# A minibinder against an RNase A-like domain from Pandoraea pulmonicola

The target was an RNase A-like domain-containing protein from Pandoraea pulmonicola, possibly a single domain of it, and the binder was an 88-residue miniprotein. All structures and binding effects described here were computed; none were measured.

Target sequence: MSEEDLANRLATSNVSSASTFADRATAETAVSAAVNSNKPAIQSYLSGKSSGYLAIEYTSPTPVGTSLNRGATSATSVNNVRVVITKDPTMSTSYRIVTGYPYQ

Starting binder sequence: MSLEDFIVGEVFVFEDKNDNIIAIARPEEEKGDFEVFRVSIEDEDGEIKEIEAEFPLSVVENHGKAADRILKLLPKDYKKDIRISLRQ

Computed backbone of the complex, before any changes:
């Protein structure tokens, strides 16, 4: 998604920000890295009683995508990845990834 | 983790002022003149409730209206200071 596409998303909606990974391969690598870097937090979450989301975060050494916030004059290259998971007893891992996205 | 466990496509992420994720909404299916969204909402007890909501295509083809319609599904206590993001 280009900076123009991100700007169009903000112009046509009430959202406060839009973000996109650079490409599919970057998204796969970033999400995998986030999961691998947060395994203790995921295990604590799975063994606990919470039924809500767990958000895990990872900061890549290289940019993973772009983000445009409402009020900003241009999109920003970003290194931060957030992955949202929920418990899912039907999965062999006992959780599933709800979404993953870059953020500023 | 395999990419098949990863939701592909656009999602709306709803966050409070402290960056807590309150709800996530994604399109799932077109059904005649309607788009069906799967909406996951964290209630006041911290539990995730999932609902399916149908919106007319004329409404959801405009991202602003789709986000507003989904916002109205949230509990009233969350409606203040909710930040909506479009992620892909």
């Amino acid at each position: 998604m280009s900076e123009e596409d991100l700007a169009n998303r903000l112009a046509t909606s009430n959202v406060s920000s839009a973000s996109t990974f650079a490409d599919r391969a970057t998204a796969e690598t970033a999400v995998s890295a986030a999961v691998n870097s947060n395994k203790p937090a995921i295990q604590s979450y799975l063994s606990g009683k919470s039924s809500g989301y767990l958000a895990i975060e990872y900061t890549s050494p290289t940019p993973v995508g772009t983000s445009l916030n409402r009020g900003a004059t241009s999109a920003t290259s970003v290194n931060n990845v957030r992955v949202v998971i929920t418990k899912d007893p039907t999965m062999s891992t006992s959780y599933r990834i709800v979404t993953g996205y870059p953020y500023q | 983790m395999s990419l098949e466990d990863f939701i592909v496509g656009e999602v709306f992420v709803f966050e409070d002022k402290n960056d807590n994720i309150i709800a996530i909404a994604r399109p799932e299916e077109e059904k005649g003149d309607f788009e069906v969204f799967r909406v996951s909402i964290e209630d006041e007890d911290g539990e995730i409730k999932e609902i399916e909501a149908e919106f007319p295509l004329s409404v959801v083809e405009n991202h602003g209206k789709a986000a507003d319609r989904i916002l109205k599904l949230l509990p009233k206590d969350y409606k203040k200071d909710i930040r909506i993001s479009l992620r892909q």

The site on the target included a strand around Ser17 and Ser19, with Arg9 and Val15 nearby, a patch formed by Tyr53, Val84 and Val98, and a helical surface around Glu28 and Val31. Each mutant was built from, and compared with, the best design so far, called the parent sequence.

## The Tyr53 patch

I21D changed a binder loop isoleucine that rested against the target's Tyr53 and Val84. The complex bearing I21D was predicted to be looser than that of the parent sequence. No reliable bound arrangement emerged, so the aspartate's contacts were unknown. A charged group pays to shed its water, and this largely nonpolar patch probably offered little in return.

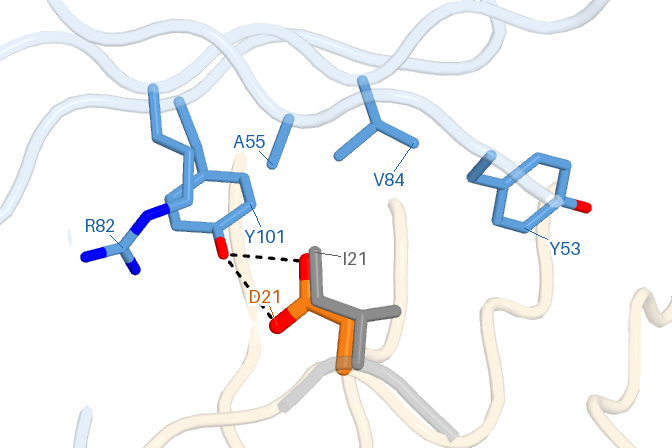
I21D near the target's Tyr53, Val84 and Tyr101, with the old side chain gray, the new one orange and target residues blue. Dashes in these pictures mark polar contacts in a single prediction; the text counts only contacts that most of the models share.

I24T altered a residue in the binder's second strand that lay against the target's Tyr53, Val84 and Val98. The mutant's predicted engagement with the target faded, and it too could not be placed with confidence. Threonine keeps isoleucine's branching but is shorter and carries a hydroxyl, so it plausibly fitted this hydrophobic surface less well.

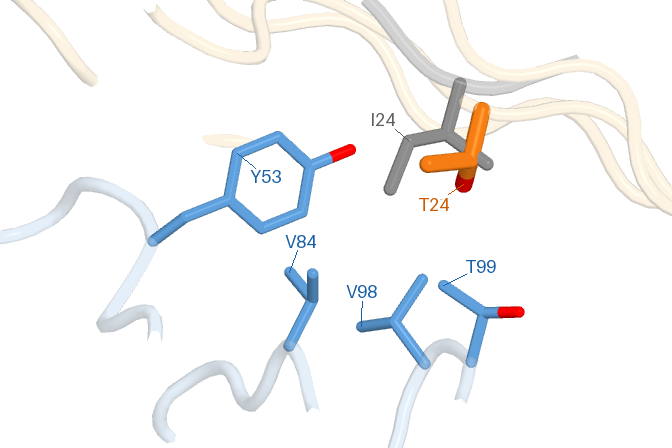
I24T with the target's Tyr53, Val84, Val98 and Thr99.

## Around Arg82 and Tyr101

E15R reversed the charge of binder Glu15, which formed a salt bridge with the target's Arg82. Following the mutation, the complex showed impaired binding in the prediction, and the binder's position became uncertain. An attraction had presumably turned into repulsion between two arginines.

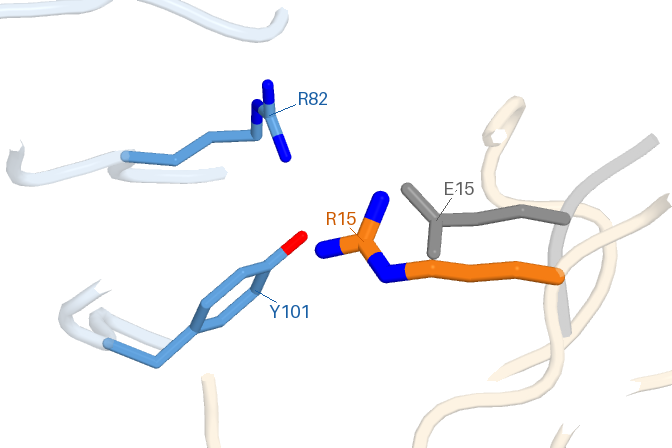
E15R, laid onto the earlier design's pose, with the target's Arg82 and Tyr101.

V13A trimmed a valine in the binder's first strand that leaned on the target's Tyr101. Taken alone, this mutant was expected to bind less tightly than the parent sequence. There was no dependable model of the complex to inspect, but alanine's single methyl may have been too short to reach the ring.

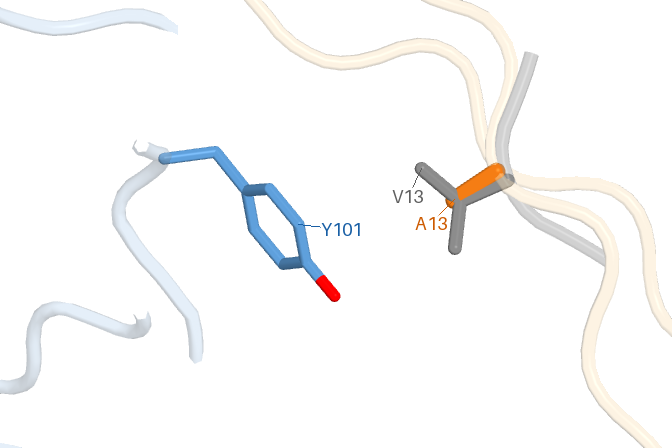
V13A beside the target's Tyr101.

## The Ser16 to Ser19 stretch

R87H fell in the binder's fifth strand, where Arg87 hydrogen-bonded to the target's Ser19 and lay against Tyr101. Relative to the parent sequence, the mutant was predicted to bind better, and it was carried forward. Histidine kept both contacts. Binder Gln88 gained a hydrogen bond from its backbone to the target's Thr20, while binder Ser85 lost one to Ser17. A compact, mostly neutral ring may have suited a spot near the target's Arg82 better than a long cation did.

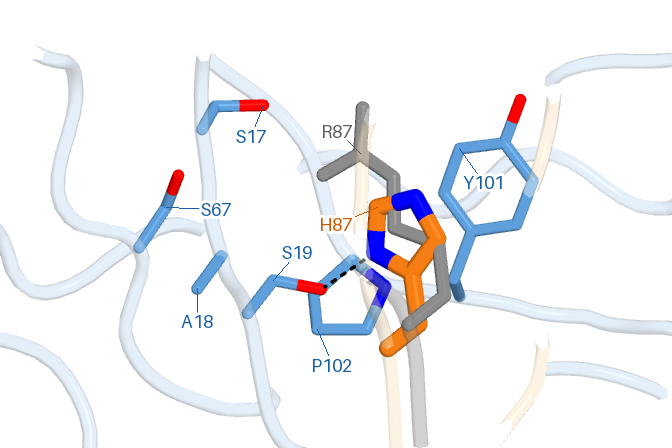
R87H among the target's Ser17, Ala18, Ser19, Tyr101 and Pro102.

L86I changed the neighboring binder residue, which touched the target's Arg9 and paired backbone to backbone with Ser17 and Ser19. In its presence, modelled binding appeared enhanced, and this mutant became the parent sequence. Isoleucine preserved those interactions and also reached the target's Val15. The added packing, together with the preference of beta-branched residues for strands, could explain the gain.

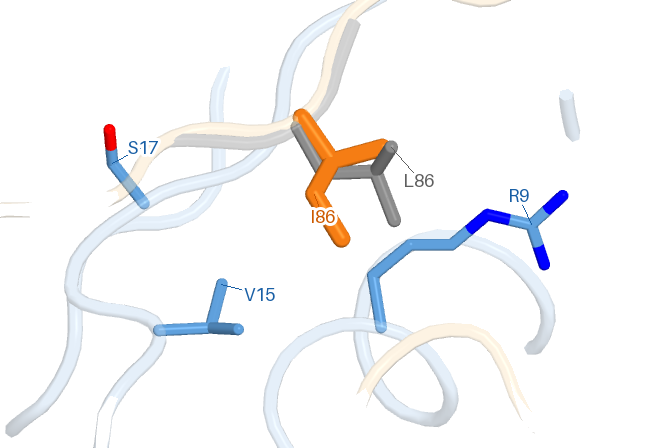
L86I with the target's Arg9, Val15 and Ser17.

D5N, E47K, I84T and the reversion I86L were combined next. In the binder, Asp5 had no lasting target contact and Glu47 only grazed Ser51. Ile84 lay against the target's Asn14 and Val15 and bonded to Ser16 through its backbone, while Ile86 touched Arg9 and Val15. The resulting complex was computed to be looser than with the parent sequence. Binder Asn5 stayed free and Lys47 settled against Ser51, but Thr84 lost the target's Asn14 and Leu86 lost Val15. New contacts elsewhere, including a hydrogen bond from binder Gln88 to the target's Arg9, evidently did not compensate. Undoing L86I was a plausible cause, though the four mutations could not be separated.

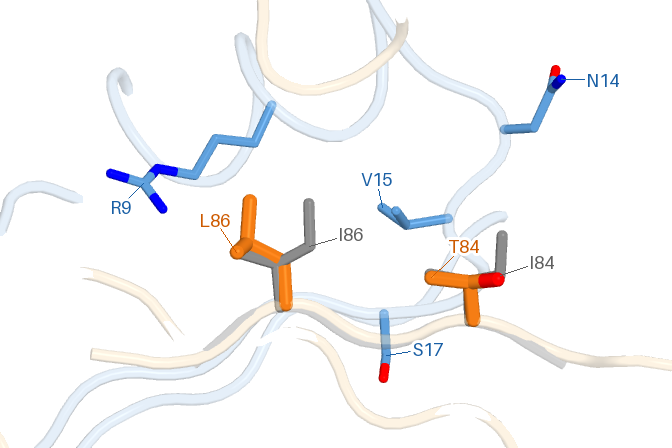
I86L and I84T with the target's Arg9, Asn14, Val15 and Ser17.

## The binder's second strand

I22V shortened a binder residue that just brushed the target's Tyr53. The mutant's modelled engagement with the target remained steady, and the parent sequence was retained. Valine made the same marginal contact, suggesting that the missing methyl had contributed little.

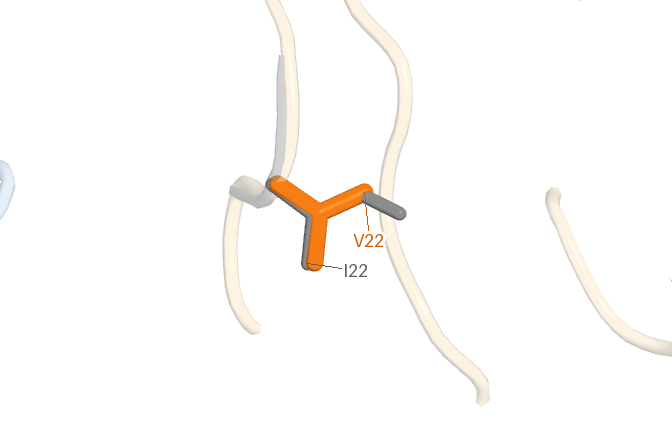
I22V, with no target residue near enough to be drawn.

R26W replaced a binder arginine that hydrogen-bonded to the backbone of the target's Val98. Following R26W, predicted binding was essentially unchanged, and the mutation was not kept. Tryptophan packed against Val98 instead, and binder Ser40 gained a hydrogen bond to the target's Tyr53. The new interactions may have roughly repaid the lost one.

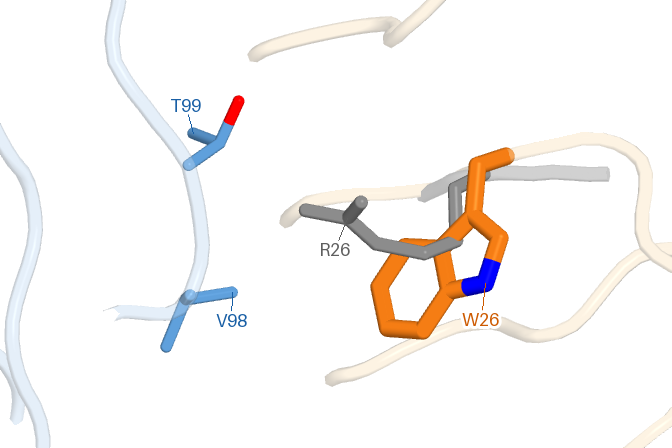
R26W beside the target's Val98 and Thr99.

## Across the Tyr53 patch and the paired strand

I21V, I48E and the reversion H87R came together. Binder Ile21 touched the target's Tyr53 and Val84, Ile48 covered Gly52 and Tyr53, and His87 engaged Ser19 and Tyr101. Taken as a whole, the mutant was expected to bind less tightly than the parent sequence. Binder Val21 no longer reached Val84. Glu48 traded its packing for a salt bridge with the target's Arg96, while binder Glu50 lost its own bridge to that residue. Arg87 added a hydrogen bond to Ser17 but put positive charge close to the target's Arg82, and binder Asp68 picked up contacts with Ser13 and Asn14. Lost packing and charge repulsion might both have contributed.

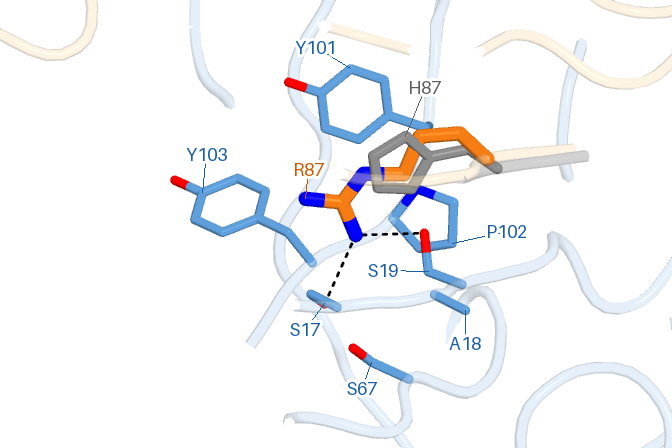
H87R among the target's Ser17, Ser19, Tyr101, Pro102 and Tyr103.

I24L, I84E and I86L formed another mutant. Binder Ile24 sat on the target's Tyr53, Val84 and Val98, Ile84 on Asn14 and Val15, and Ile86 on Arg9 and Val15. Relative to the parent sequence, this combination was predicted to bind far worse. Binder Leu24 kept its partners and added Thr99, whereas Glu84 lost Asn14, Leu86 lost Val15, and His63 stopped packing against the target's Arg9. The backbone pairing survived. Placing a charge beside Val15 while withdrawing isoleucine from it may have been costly, but no single mutation could be blamed.

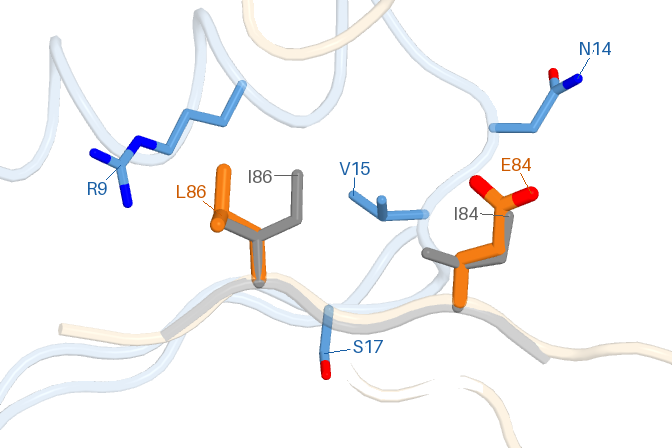
I86L and I84E with the target's Arg9, Asn14, Val15 and Ser17.

I21L, R26Y and E47Q altered the binder's contacts with, respectively, the Tyr53 and Val84 pair, the Val98 backbone and the fringe of Ser51. In their presence, computed binding appeared diminished. Binder Leu21 retained both partners and Gln47 hydrogen-bonded to Ser51, but Tyr26 found no stable contact. Unlike tryptophan, tyrosine supplied nothing in place of the arginine's hydrogen bond, which was one possible reason for the decline.

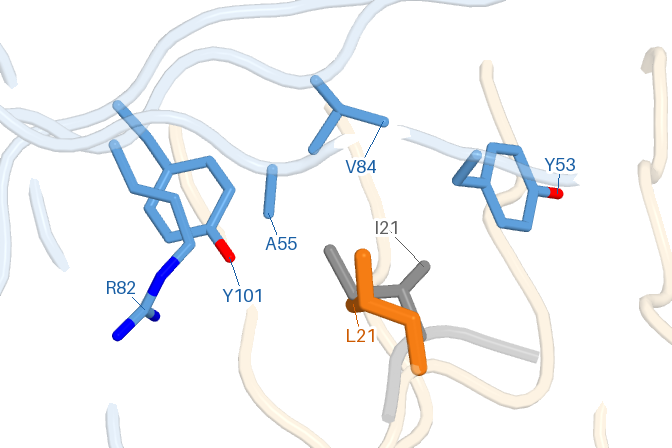
I21L with the target's Tyr53, Ala55, Arg82, Val84 and Tyr101.

E10K, E15L, I21V and R26S were then applied together. Binder Glu10 formed a salt bridge with the target's Arg9, and Glu15 by now only skimmed Arg82 and Tyr101. Ile21 and Arg26 held the contacts described above. The complex bearing these mutations was predicted to be much looser than with the parent sequence. Binder Lys10, Leu15 and Ser26 made no persistent contacts, and Val21 kept only Tyr53. Binder Val11 also left the target's Thr99, and Gln88 left the target's Met1. Several losses probably added up, including the removal of two acids facing target arginines.

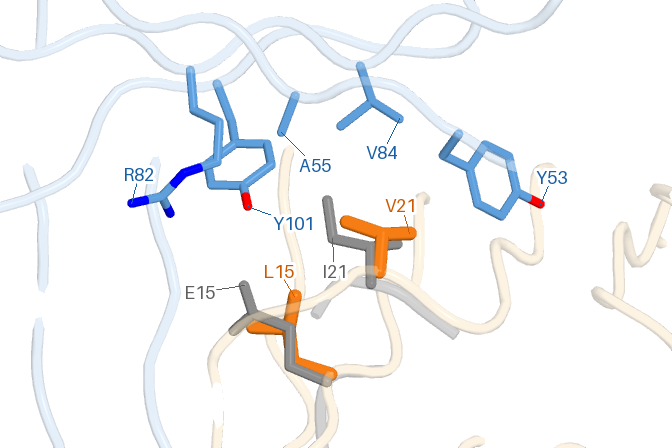
I21V and E15L with the target's Tyr53, Arg82, Val84 and Tyr101.

I21F put an aromatic ring in place of the binder isoleucine on the target's Tyr53 and Val84. Predicted engagement with the target remained about level, so the parent sequence stood. Phenylalanine held both partners and added Ala55, and binder Asp68 met the target's Ser13 and Asn14. However, binder Val13 slipped off Tyr101 and Ile84 lost one hydrogen bond to Ser16. The patch seemed to accept a larger hydrophobe, with gains and losses perhaps cancelling.

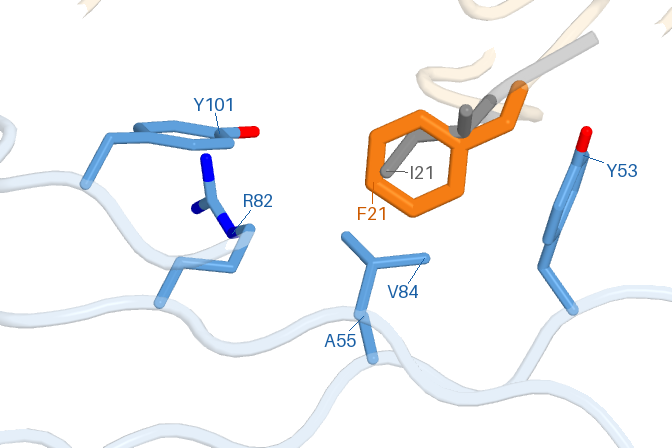
I21F with the target's Tyr53, Ala55, Arg82, Val84 and Tyr101.

## The binder's N-terminal loop and strand contacts

M1Q, E4N and I84T were introduced together. Binder Met1 lay on the target's Ile97, Glu4 had no regular partner, and Ile84 touched Asn14 and Val15 while bonding to Ser16. Following these mutations, the complex showed improved binding in the prediction, and all three were carried forward. Binder Gln1 only brushed the target's Met91, Arg96 and Ile97, and Asn4 was similarly tenuous at Arg24 and Glu28. Thr84 kept Val15 and the backbone pairing with Ser16, but lost Asn14 and the other Ser16 bond. Elsewhere, binder Ile48 reached the target's Thr86 and Asp68 engaged Ser13 and Asn14, while Glu50 lost its bridge to Arg96. These contacts did not clearly explain the gain, and I84T had also appeared in a mutant predicted to be weaker.

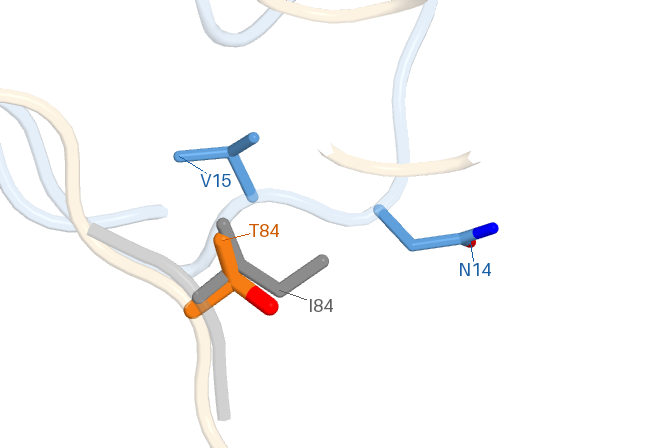
I84T beside the target's Asn14 and Val15.

V8Y, F12Y, V39I and I48V were tested as a set. Binder Val8 scarcely reached the target's Arg24, Phe12 and Val39 had no consistent target contact, and Ile48 lay on Gly52, Tyr53 and Thr86. Taken together, the mutations were expected to give tighter binding than the parent sequence, and they were kept. Binder Tyr8 spread over the target's Asp23, Arg24 and Ala27, while Tyr12 and Ile39 stayed out of contact. Val48 gave up Thr86 but paired its backbone with Ser51. Binder Asp5 now lay against the target's Met91 and Arg96 and hydrogen-bonded to the Ile97 backbone. Binder Phe6, Ile7 and Ile24 lost contact with the target's Thr99, Ala27 and Tyr53, respectively. The larger tyrosine surface and the new hydrogen bonds were plausible contributors, though no mutation was isolated.

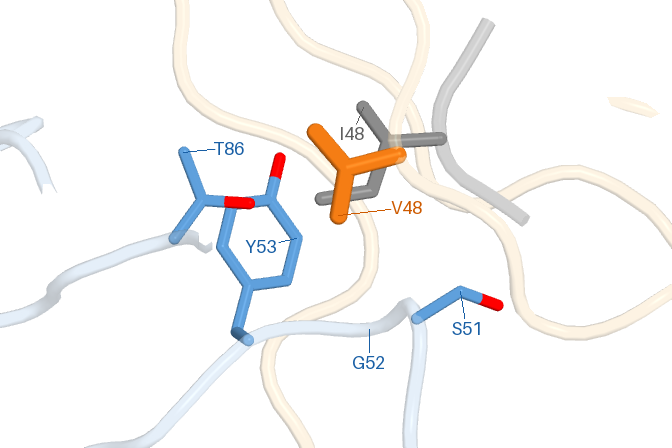
I48V with the target's Ser51, Gly52, Tyr53 and Thr86.

## The overall interface

That mutant was the best design overall, with a confidently modelled interface and far better predicted binding than the start. It carried M1Q, E4N, V8Y, F12Y, V39I, I48V, I84T, L86I and R87H.

Final binder sequence: QSLNDFIYGEVYVFEDKNDNIIAIARPEEEKGDFEVFRISIEDEDGEVKEIEAEFPLSVVENHGKAADRILKLLPKDYKKDIRTSIHQ

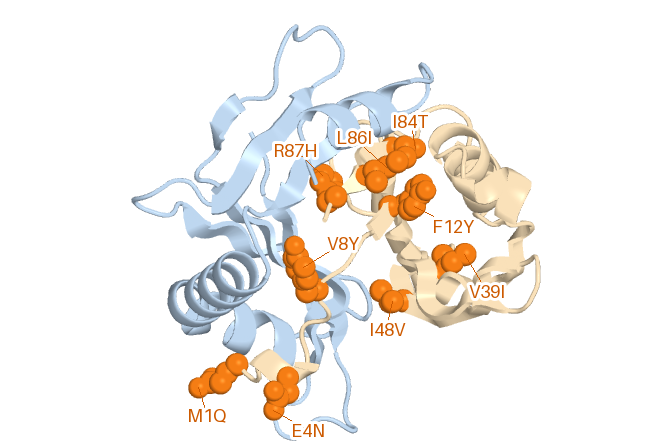
The final complex, with the target pale blue, the binder pale orange and side chains differing from the start as orange spheres.

The predictions favored a binder strand paired with the target's Ser16, Ser17 and Ser19, with isoleucine at binder position 86 reaching Val15 and histidine at 87 against Ser19 and Tyr101. They also favored hydrophobic side chains at binder positions 21 and 24, over the target's Tyr53, Val84 and Val98, and valine over alanine at 13, facing Tyr101. Binder position 26 accepted arginine or tryptophan, both of which engaged Val98. Support for binder Tyr8 on the target's helix, Val48 beside Tyr53 and Glu10 opposite Arg9 came only from combined mutations.

The predictions argued against aspartate at binder position 21, threonine at 24 and arginine at 15 or 87, near the target's Arg82. Less certainly, they disfavored glutamate at binder positions 48 and 84. Overall, they favored nonpolar packing alongside backbone pairing, with positive charge kept away from the target's arginines.